Side-chain swaps in a minibinder against a Cyanophyceae aspartyl protease

The target was an aspartyl protease from Cyanophyceae, or possibly one domain of it.

Target sequence: MIEGYFGENGQLFFEIELVTNDGLNLAVDALFDSGFAGFMAINTQDLDGLEWLYSGEEMLRTAKGESKFQIYLGQVILDGKQYQIPVNVGKGINEILLGSEWLKLLRLVVDFPENILTLG

Starting minibinder sequence: RRPLTAEEARAFVRENIDRRFGGMDREEALRKLEAEESRLSPGLVADYRAIIESGSDEAIDNFAERNREKLERSYGMKLERRVRAAQ

Co-folded model of the target and the binder:
Amino acid sequence: MIEGYFGENGQLFFEIELVTNDGLNLAVDALFDSGFAGFMAINTQDLDGLEWLYSGEEMLRTAKGESKFQIYLGQVILDGKQYQIPVNVGKGINEILLGSEWLKLLRLVVDFPENILTLG
Amino acid sequence: RRPLTAEEARAFVRENIDRRFGGMDREEALRKLEAEESRLSPGLVADYRAIIESGSDEAIDNFAERNREKLERSYGMKLERRVRAAQ
């Protein structure tokens, strides 16, 4: 399991690694967002240097209605394990997001009073 | 994306190496690199091998220069998160 940290407004942050298409690991901070029904979402400009392969488009429901997202085949390392996942890419995304698809594979523990935040 | 100083780039490369090969002796690290080789570009394999075998600042600087754009993106994102979280 990995330990995360709470942001100033109670956000759920975890350090993960993005793996570029040529194999370089890049440590980044990601926001866990249970309202996002996918694995990962990033801003379009975050693709620069990752060289992930385009896989298509999807329409996803958001708080602002339905939005079109590009889908890339991403590689991430979380808790020492490498995953190949679909990654939603769009212009309005200001964080690297981890979505609820991860909860099919991993356990999220959130205990703000005890300052406990884990994923794994 | 802001430019990394030479010291920042070296530190980031050393952290990158430590995350991937930390706690291993040279032989162990080379075996792991060989096992992962199919997922790496030939250039990146050469960069990692040079650092594992020599440990030299020159090998680290070469790695940093070859991958500078990717490192600067990652470093900037990680730094921004830490500043926001501390506020």

All structures and binding outcomes here were computational predictions, not experimental measurements.

The first variant put methionine in place of the binder's Leu40 and arginine in place of Ala85, and it ranked far higher. In helix 4, alanine had reached only the target's Tyr5, whereas arginine also lay against Phe13 and formed a salt bridge with Asp29. Met40, in a loop, merely grazed the target's Asp22 and Gly23. The new charge pair was a plausible source of the gain, but neither swap was tested alone. Both entered the baseline, the best design so far.

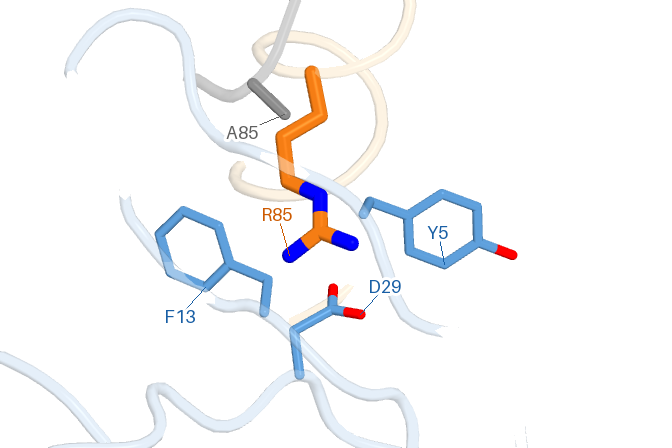
Arginine in place of Ala85 near the target's Tyr5, Phe13 and Asp29, with the old side chain gray, the new one orange and target residues blue. Only one of the repeated predictions is pictured each time, with dashes for its possible hydrogen bonds; the discussion ignores those that don't recur across predictions.

Glutamine in place of Tyr48, in helix 3, greatly reduced predicted binding. The tyrosine had only brushed the target's Leu24, and glutamine made no lasting contact. So small a loss hardly explained the result, though the ring may have supported the binder's own fold.

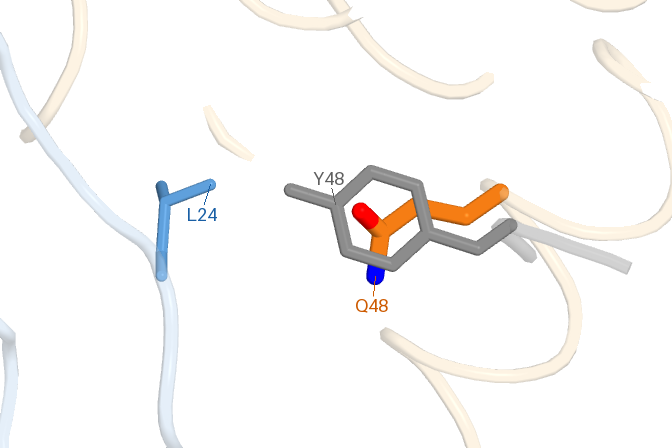
Glutamine in place of Tyr48, with the target's Leu24.

Tyrosine in place of Asn16, in helix 1, was strongly disfavored by the calculation. Asparagine had hydrogen-bonded to the backbone of the target's Asn25, while the ring rested on Leu26 and Ala27 instead. Added nonpolar contact was apparently no substitute for a short, well-placed amide.

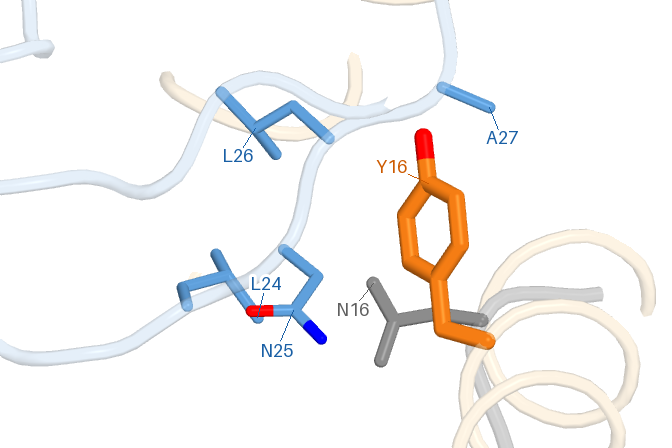
Tyrosine in place of Asn16, with target residues Leu24 through Ala27.

A variant with asparagine in place of Met40 and tyrosine in place of Arg73 ranked far lower. Asn40 gained a hydrogen bond to the backbone of the target's Gly23, but the binder's Arg20 lost its own bond there. In helix 4, Tyr73 gave up a salt bridge with the target's Asp48 and only skimmed Asp46. Removing a positive charge beside these acids may have been costly, although the two swaps were not separated.

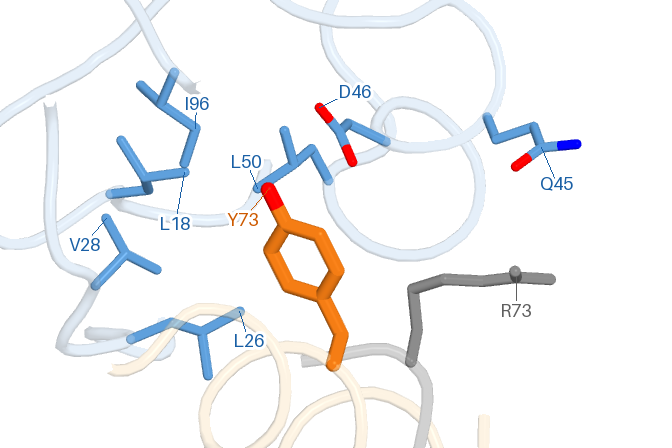
Tyrosine in place of Arg73, with target residues including Gln45 and Asp46.

Phenylalanine in place of Leu44, together with glutamate in place of Arg81, made a much poorer predicted binder. Arg81, in helix 4, had paired with the target's Glu95 and bonded to the backbone of Asp29 and Asn94. Glutamate instead brought a like charge close to Asp29. Phe44, in helix 3, still touched the target's Leu24, but the binder shifted, and its Phe63, Asn67 and Lys70 all left that leucine. Repulsion and extra bulk could both have contributed.

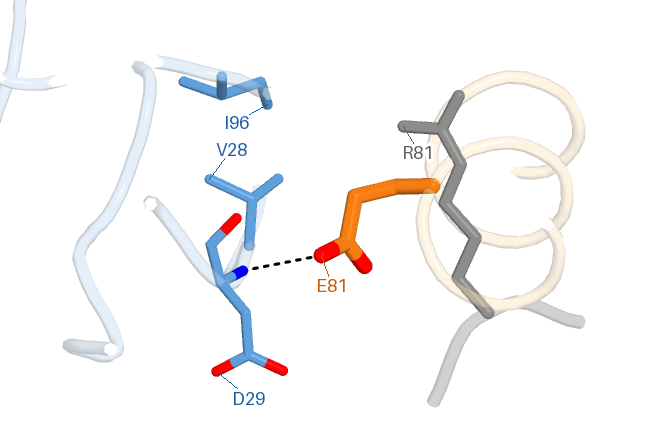
Glutamate in place of Arg81 near the target's Val28, Asp29 and Ile96, with the old binder laid onto the new pose.

With leucine in place of Glu36 and glutamate in place of Leu44, predicted binding was sharply reduced. Glu36, in helix 2, had made no consistent contact, while Leu44 had covered the target's Gly23 and Leu24. The variant could not be placed reliably on the target, so a penalty for burying a charge against Leu24 remained only a guess.

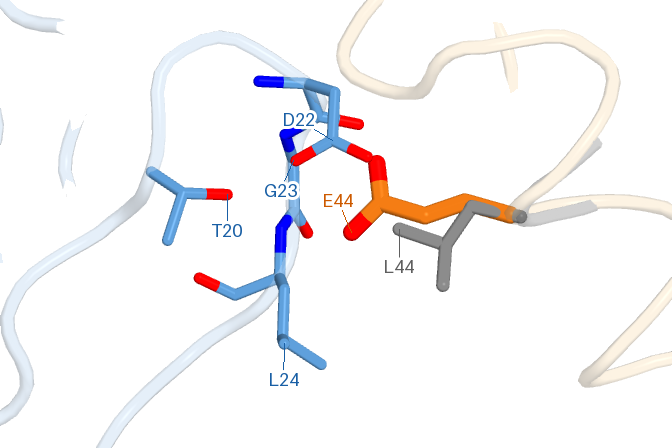
Glutamate in place of Leu44 near the target's Asp22, Gly23 and Leu24, with the variant laid onto the earlier design's pose.

Leucines in place of both Asn16 and Arg20 ranked far lower. These helix 1 residues had hydrogen-bonded to the target's backbone at Asn25 and Gly23, respectively. Leucine side chains cannot make such bonds, and both scarcely reached the target. The binder's Arg39 picked up bonds to the same target residues, evidently without making up the difference.

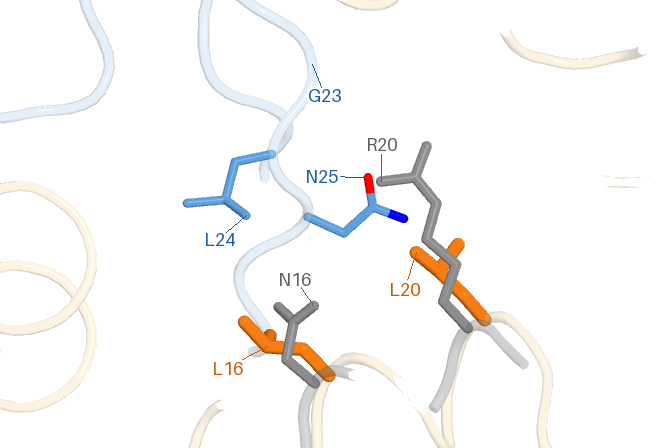
Leucines in place of Asn16 and Arg20, with the target's Gly23, Leu24 and Asn25.

Lysine in place of Arg19 and histidine in place of Arg20 were disfavored as a pair. Lysine kept the salt bridge with the target's Glu15 but lost touch with Glu17, and histidine bonded to the target's Asn25 instead of the Gly23 backbone. Arginine's reach may have mattered at either position.

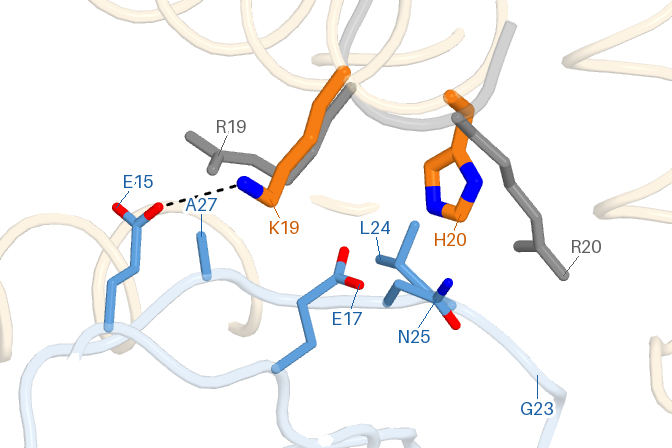
Lysine in place of Arg19 and histidine in place of Arg20, with target residues including Glu15, Glu17, Gly23 and Asn25.

Next came isoleucine in place of Val13 and leucine in place of Met40, which reduced predicted binding. Position 13, in helix 1, had no stable contact either way, and Leu40 settled back against the target's Gly23. The binder's Arg81 also lost its bond to the target's Asp29 backbone. The contacts offered no clear way to divide the loss between the swaps.

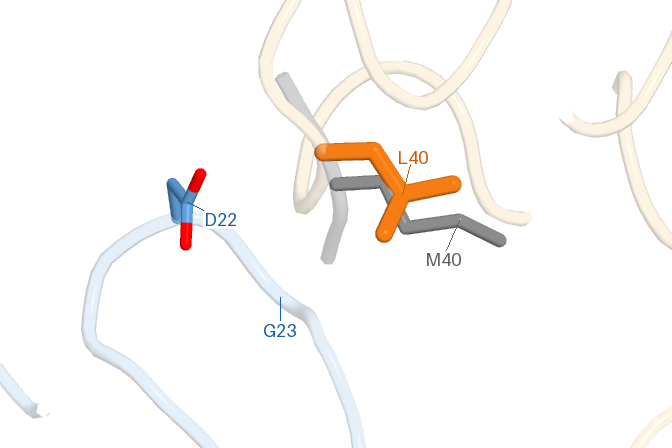
Leucine in place of Met40, with the target's Asp22 and Gly23.

Histidine in place of Arg82, in helix 4, left predicted binding essentially unchanged. A salt bridge with the target's Glu15 disappeared, perhaps at little cost because the binder's Arg19 already paired with that acid. The swap was not carried forward.

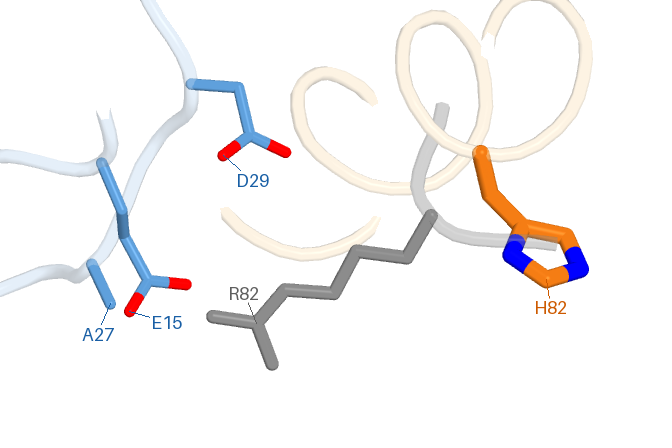
Histidine in place of Arg82, with the target's Glu15, Ala27 and Asp29.

Valine in place of Ser74, also in helix 4, was predicted to be harmless, ranking about level with the baseline. Both side chains sat against the target's Leu26, so a more hydrophobic group seemed to add little there. Serine stayed in the baseline.

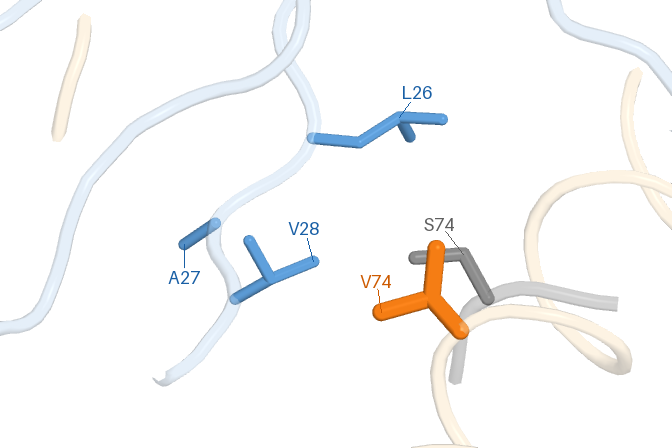
Valine in place of Ser74, with the target's Leu26, Ala27 and Val28.

Glutamine in place of Lys78 improved predicted binding. This helix 4 position moved its contact along the target's strand from Ala27 to Val28. Nearby, the binder's Arg81 gained a salt bridge with the target's Asp46, and the binder's Arg84 bonded to the target's Asn94 backbone. A neutral amide may have let this strongly positive stretch settle more comfortably. The variant became the baseline.

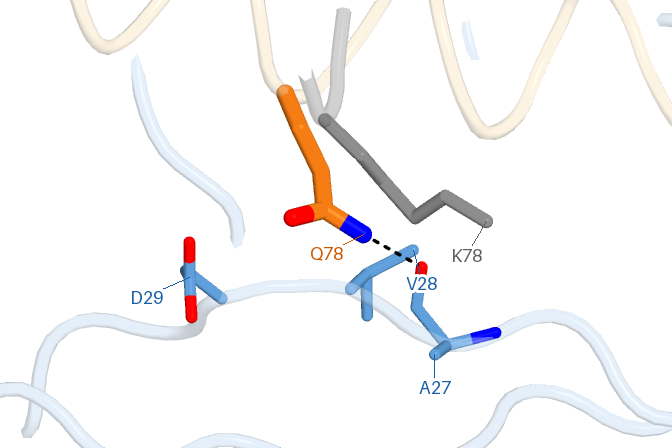
Glutamine in place of Lys78, with the target's Ala27, Val28 and Asp29.

Glutamate in place of Arg20, combined with leucine in place of Arg85, ranked lower. Glu20 traded the bond to the target's Gly23 backbone for one to Asn25, and sat near the like-charged Glu17. Leu85 lost arginine's hydrogen bond to the target's Tyr5, its contact with Phe13 and its salt bridge with Glu95. Both swaps took positive charge away from an acidic surface, a likely reason for the drop.

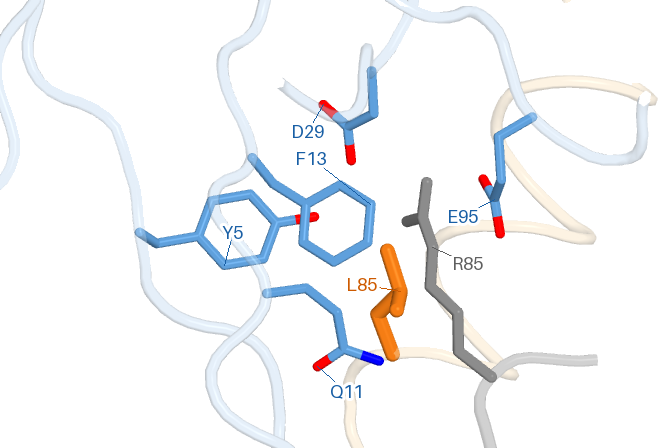
Leucine in place of Arg85, with target residues including Tyr5, Phe13 and Glu95.

Asparagine in place of Ser74 and lysine in place of Arg81 gave a better predicted binder. Asn74 stayed against the target's Leu26 and added a hydrogen bond to the Ala27 backbone, which valine's side chain could not have made. Lys81 kept the salt bridge with the target's Asp46 and the contact with Ile96, but dropped a bond to the Asn94 backbone. The new hydrogen bond was an appealing explanation, though the gain belonged to the pair, and both joined the baseline.

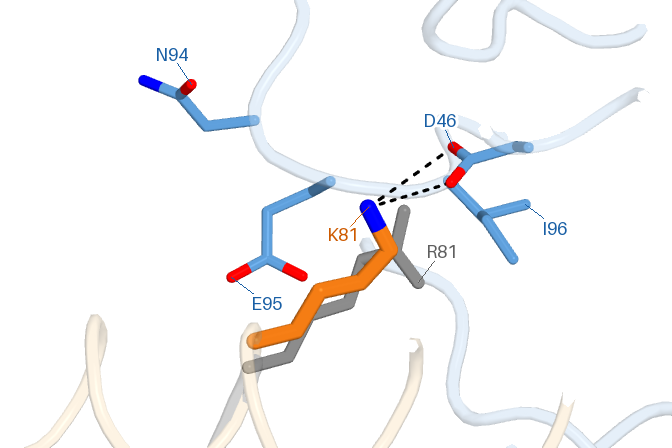
Lysine in place of Arg81, with the target's Asp46, Asn94, Glu95 and Ile96.

Glutamate in place of Met77, in helix 4, was predicted to be harmful. Methionine had rested against the target's Asp46, so the swap set two negative charges side by side, where they probably repelled. The binder's Lys70 also lost its salt bridge with the target's Glu51.

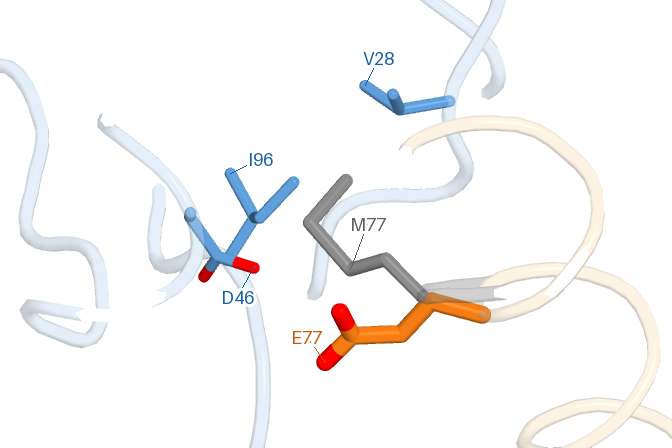
Glutamate in place of Met77, with the target's Val28, Asp46 and Ile96.

Asparagine in place of Arg82, with tyrosine in place of Arg85, reduced predicted binding. Position 82 had little contact to lose. Tyr85 lay against the target's Gln11 and Phe13 and hydrogen-bonded to Glu95, but arginine's salt bridges with Asp29 and Glu95 were gone. This suggested that charge mattered more than ring packing here, although the swap was not isolated.

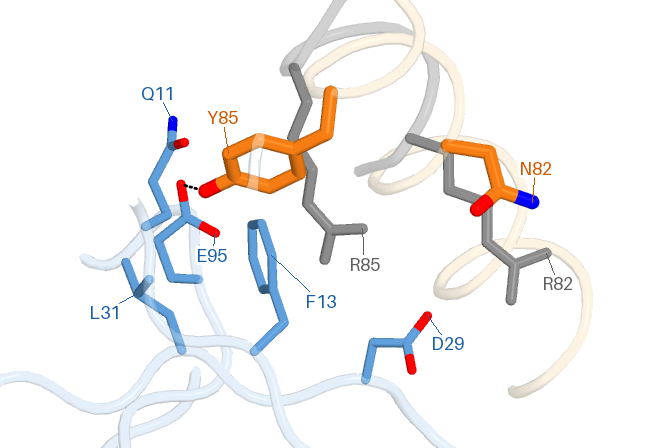
Tyrosine in place of Arg85 and asparagine in place of Arg82, with target residues including Gln11, Phe13, Asp29 and Glu95.

Isoleucine in place of Phe63, in helix 4, ranked far lower. The ring had pressed against the target's Leu24, which the shorter, branched side chain no longer held. The binder shifted, and its Asn16 and Arg19 lost their links to the target's Asn25 and Glu15. The phenylalanine appeared to help anchor the whole arrangement.

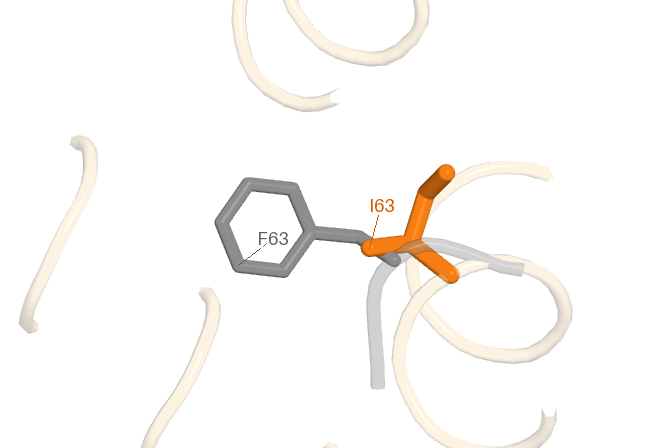
Isoleucine in place of Phe63, with the old binder laid onto the new pose.

Aspartate in place of Asn74 was heavily disfavored by the calculation. Nearly identical in shape, it still touched the target's Leu26, but it lacked the amide's hydrogen bond donor and lost the bond to the Ala27 backbone. Salt bridges from the binder's Arg19, Lys70 and Lys81 vanished too. Since serine and valine had been tolerated without that backbone bond, the negative charge was probably the larger problem.

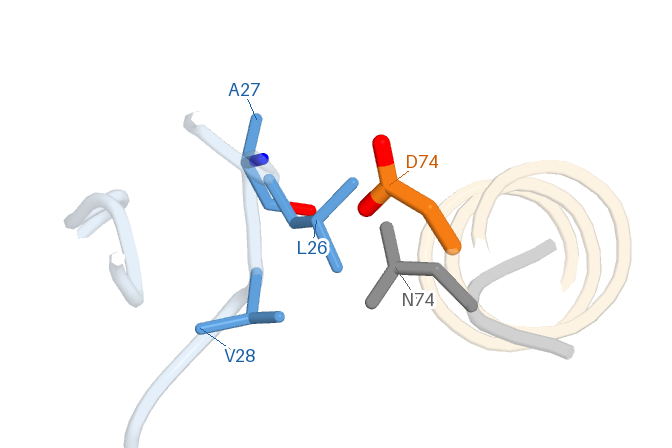
Aspartate in place of Asn74, with the target's Leu26, Ala27 and Val28.

The best design overall carried Met40, Asn74, Gln78, Lys81 and Arg85. It ranked far higher than the starting minibinder, and its interface was predicted with confidence.

Final sequence: RRPLTAEEARAFVRENIDRRFGGMDREEALRKLEAEESRMSPGLVADYRAIIESGSDEAIDNFAERNREKLERNYGMQLEKRVRRAQ

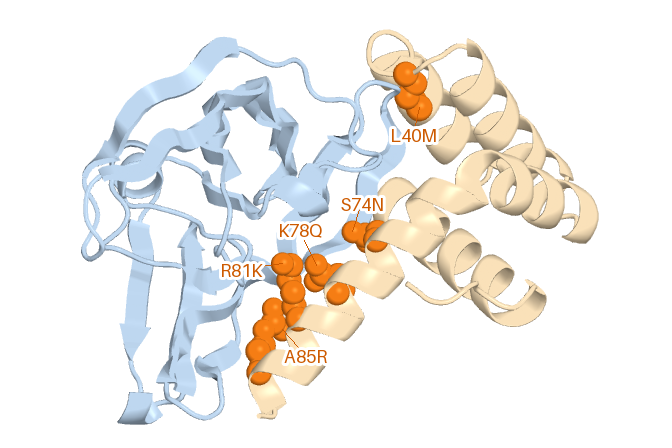
The whole final complex, with the target pale blue, the binder pale orange and side chains that differ from the start as orange spheres.

Taken together, the predictions favored a hydrophobic hold on the target's Leu24, supplied by the binder's Leu44 and Phe63, with Tyr48 retained nearby. They also favored side chains able to hydrogen-bond to the target's backbone from Gly23 to Asp29, namely the binder's Asn16, Arg20, Asn74 and Gln78. Around these, long positive side chains suited the acidic surface. The binder's Arg19 met the target's Glu15, Lys70 met Asp22 and Glu51, Arg73 and Lys81 met the region around Asp46, and Arg85 met Asp29 and Glu95. Positive charge was not favored everywhere, since glutamine outranked lysine at position 78 and Arg82 was dispensable.

The calculations argued against acidic residues at binder positions 74 and 77 and, on the weaker evidence of paired swaps, at 20, 44 and 81. They also disfavored giving up the rings at 48 and 63, or trading the backbone bonds of helix 1 and the salt bridges of Arg85 for nonpolar or aromatic bulk.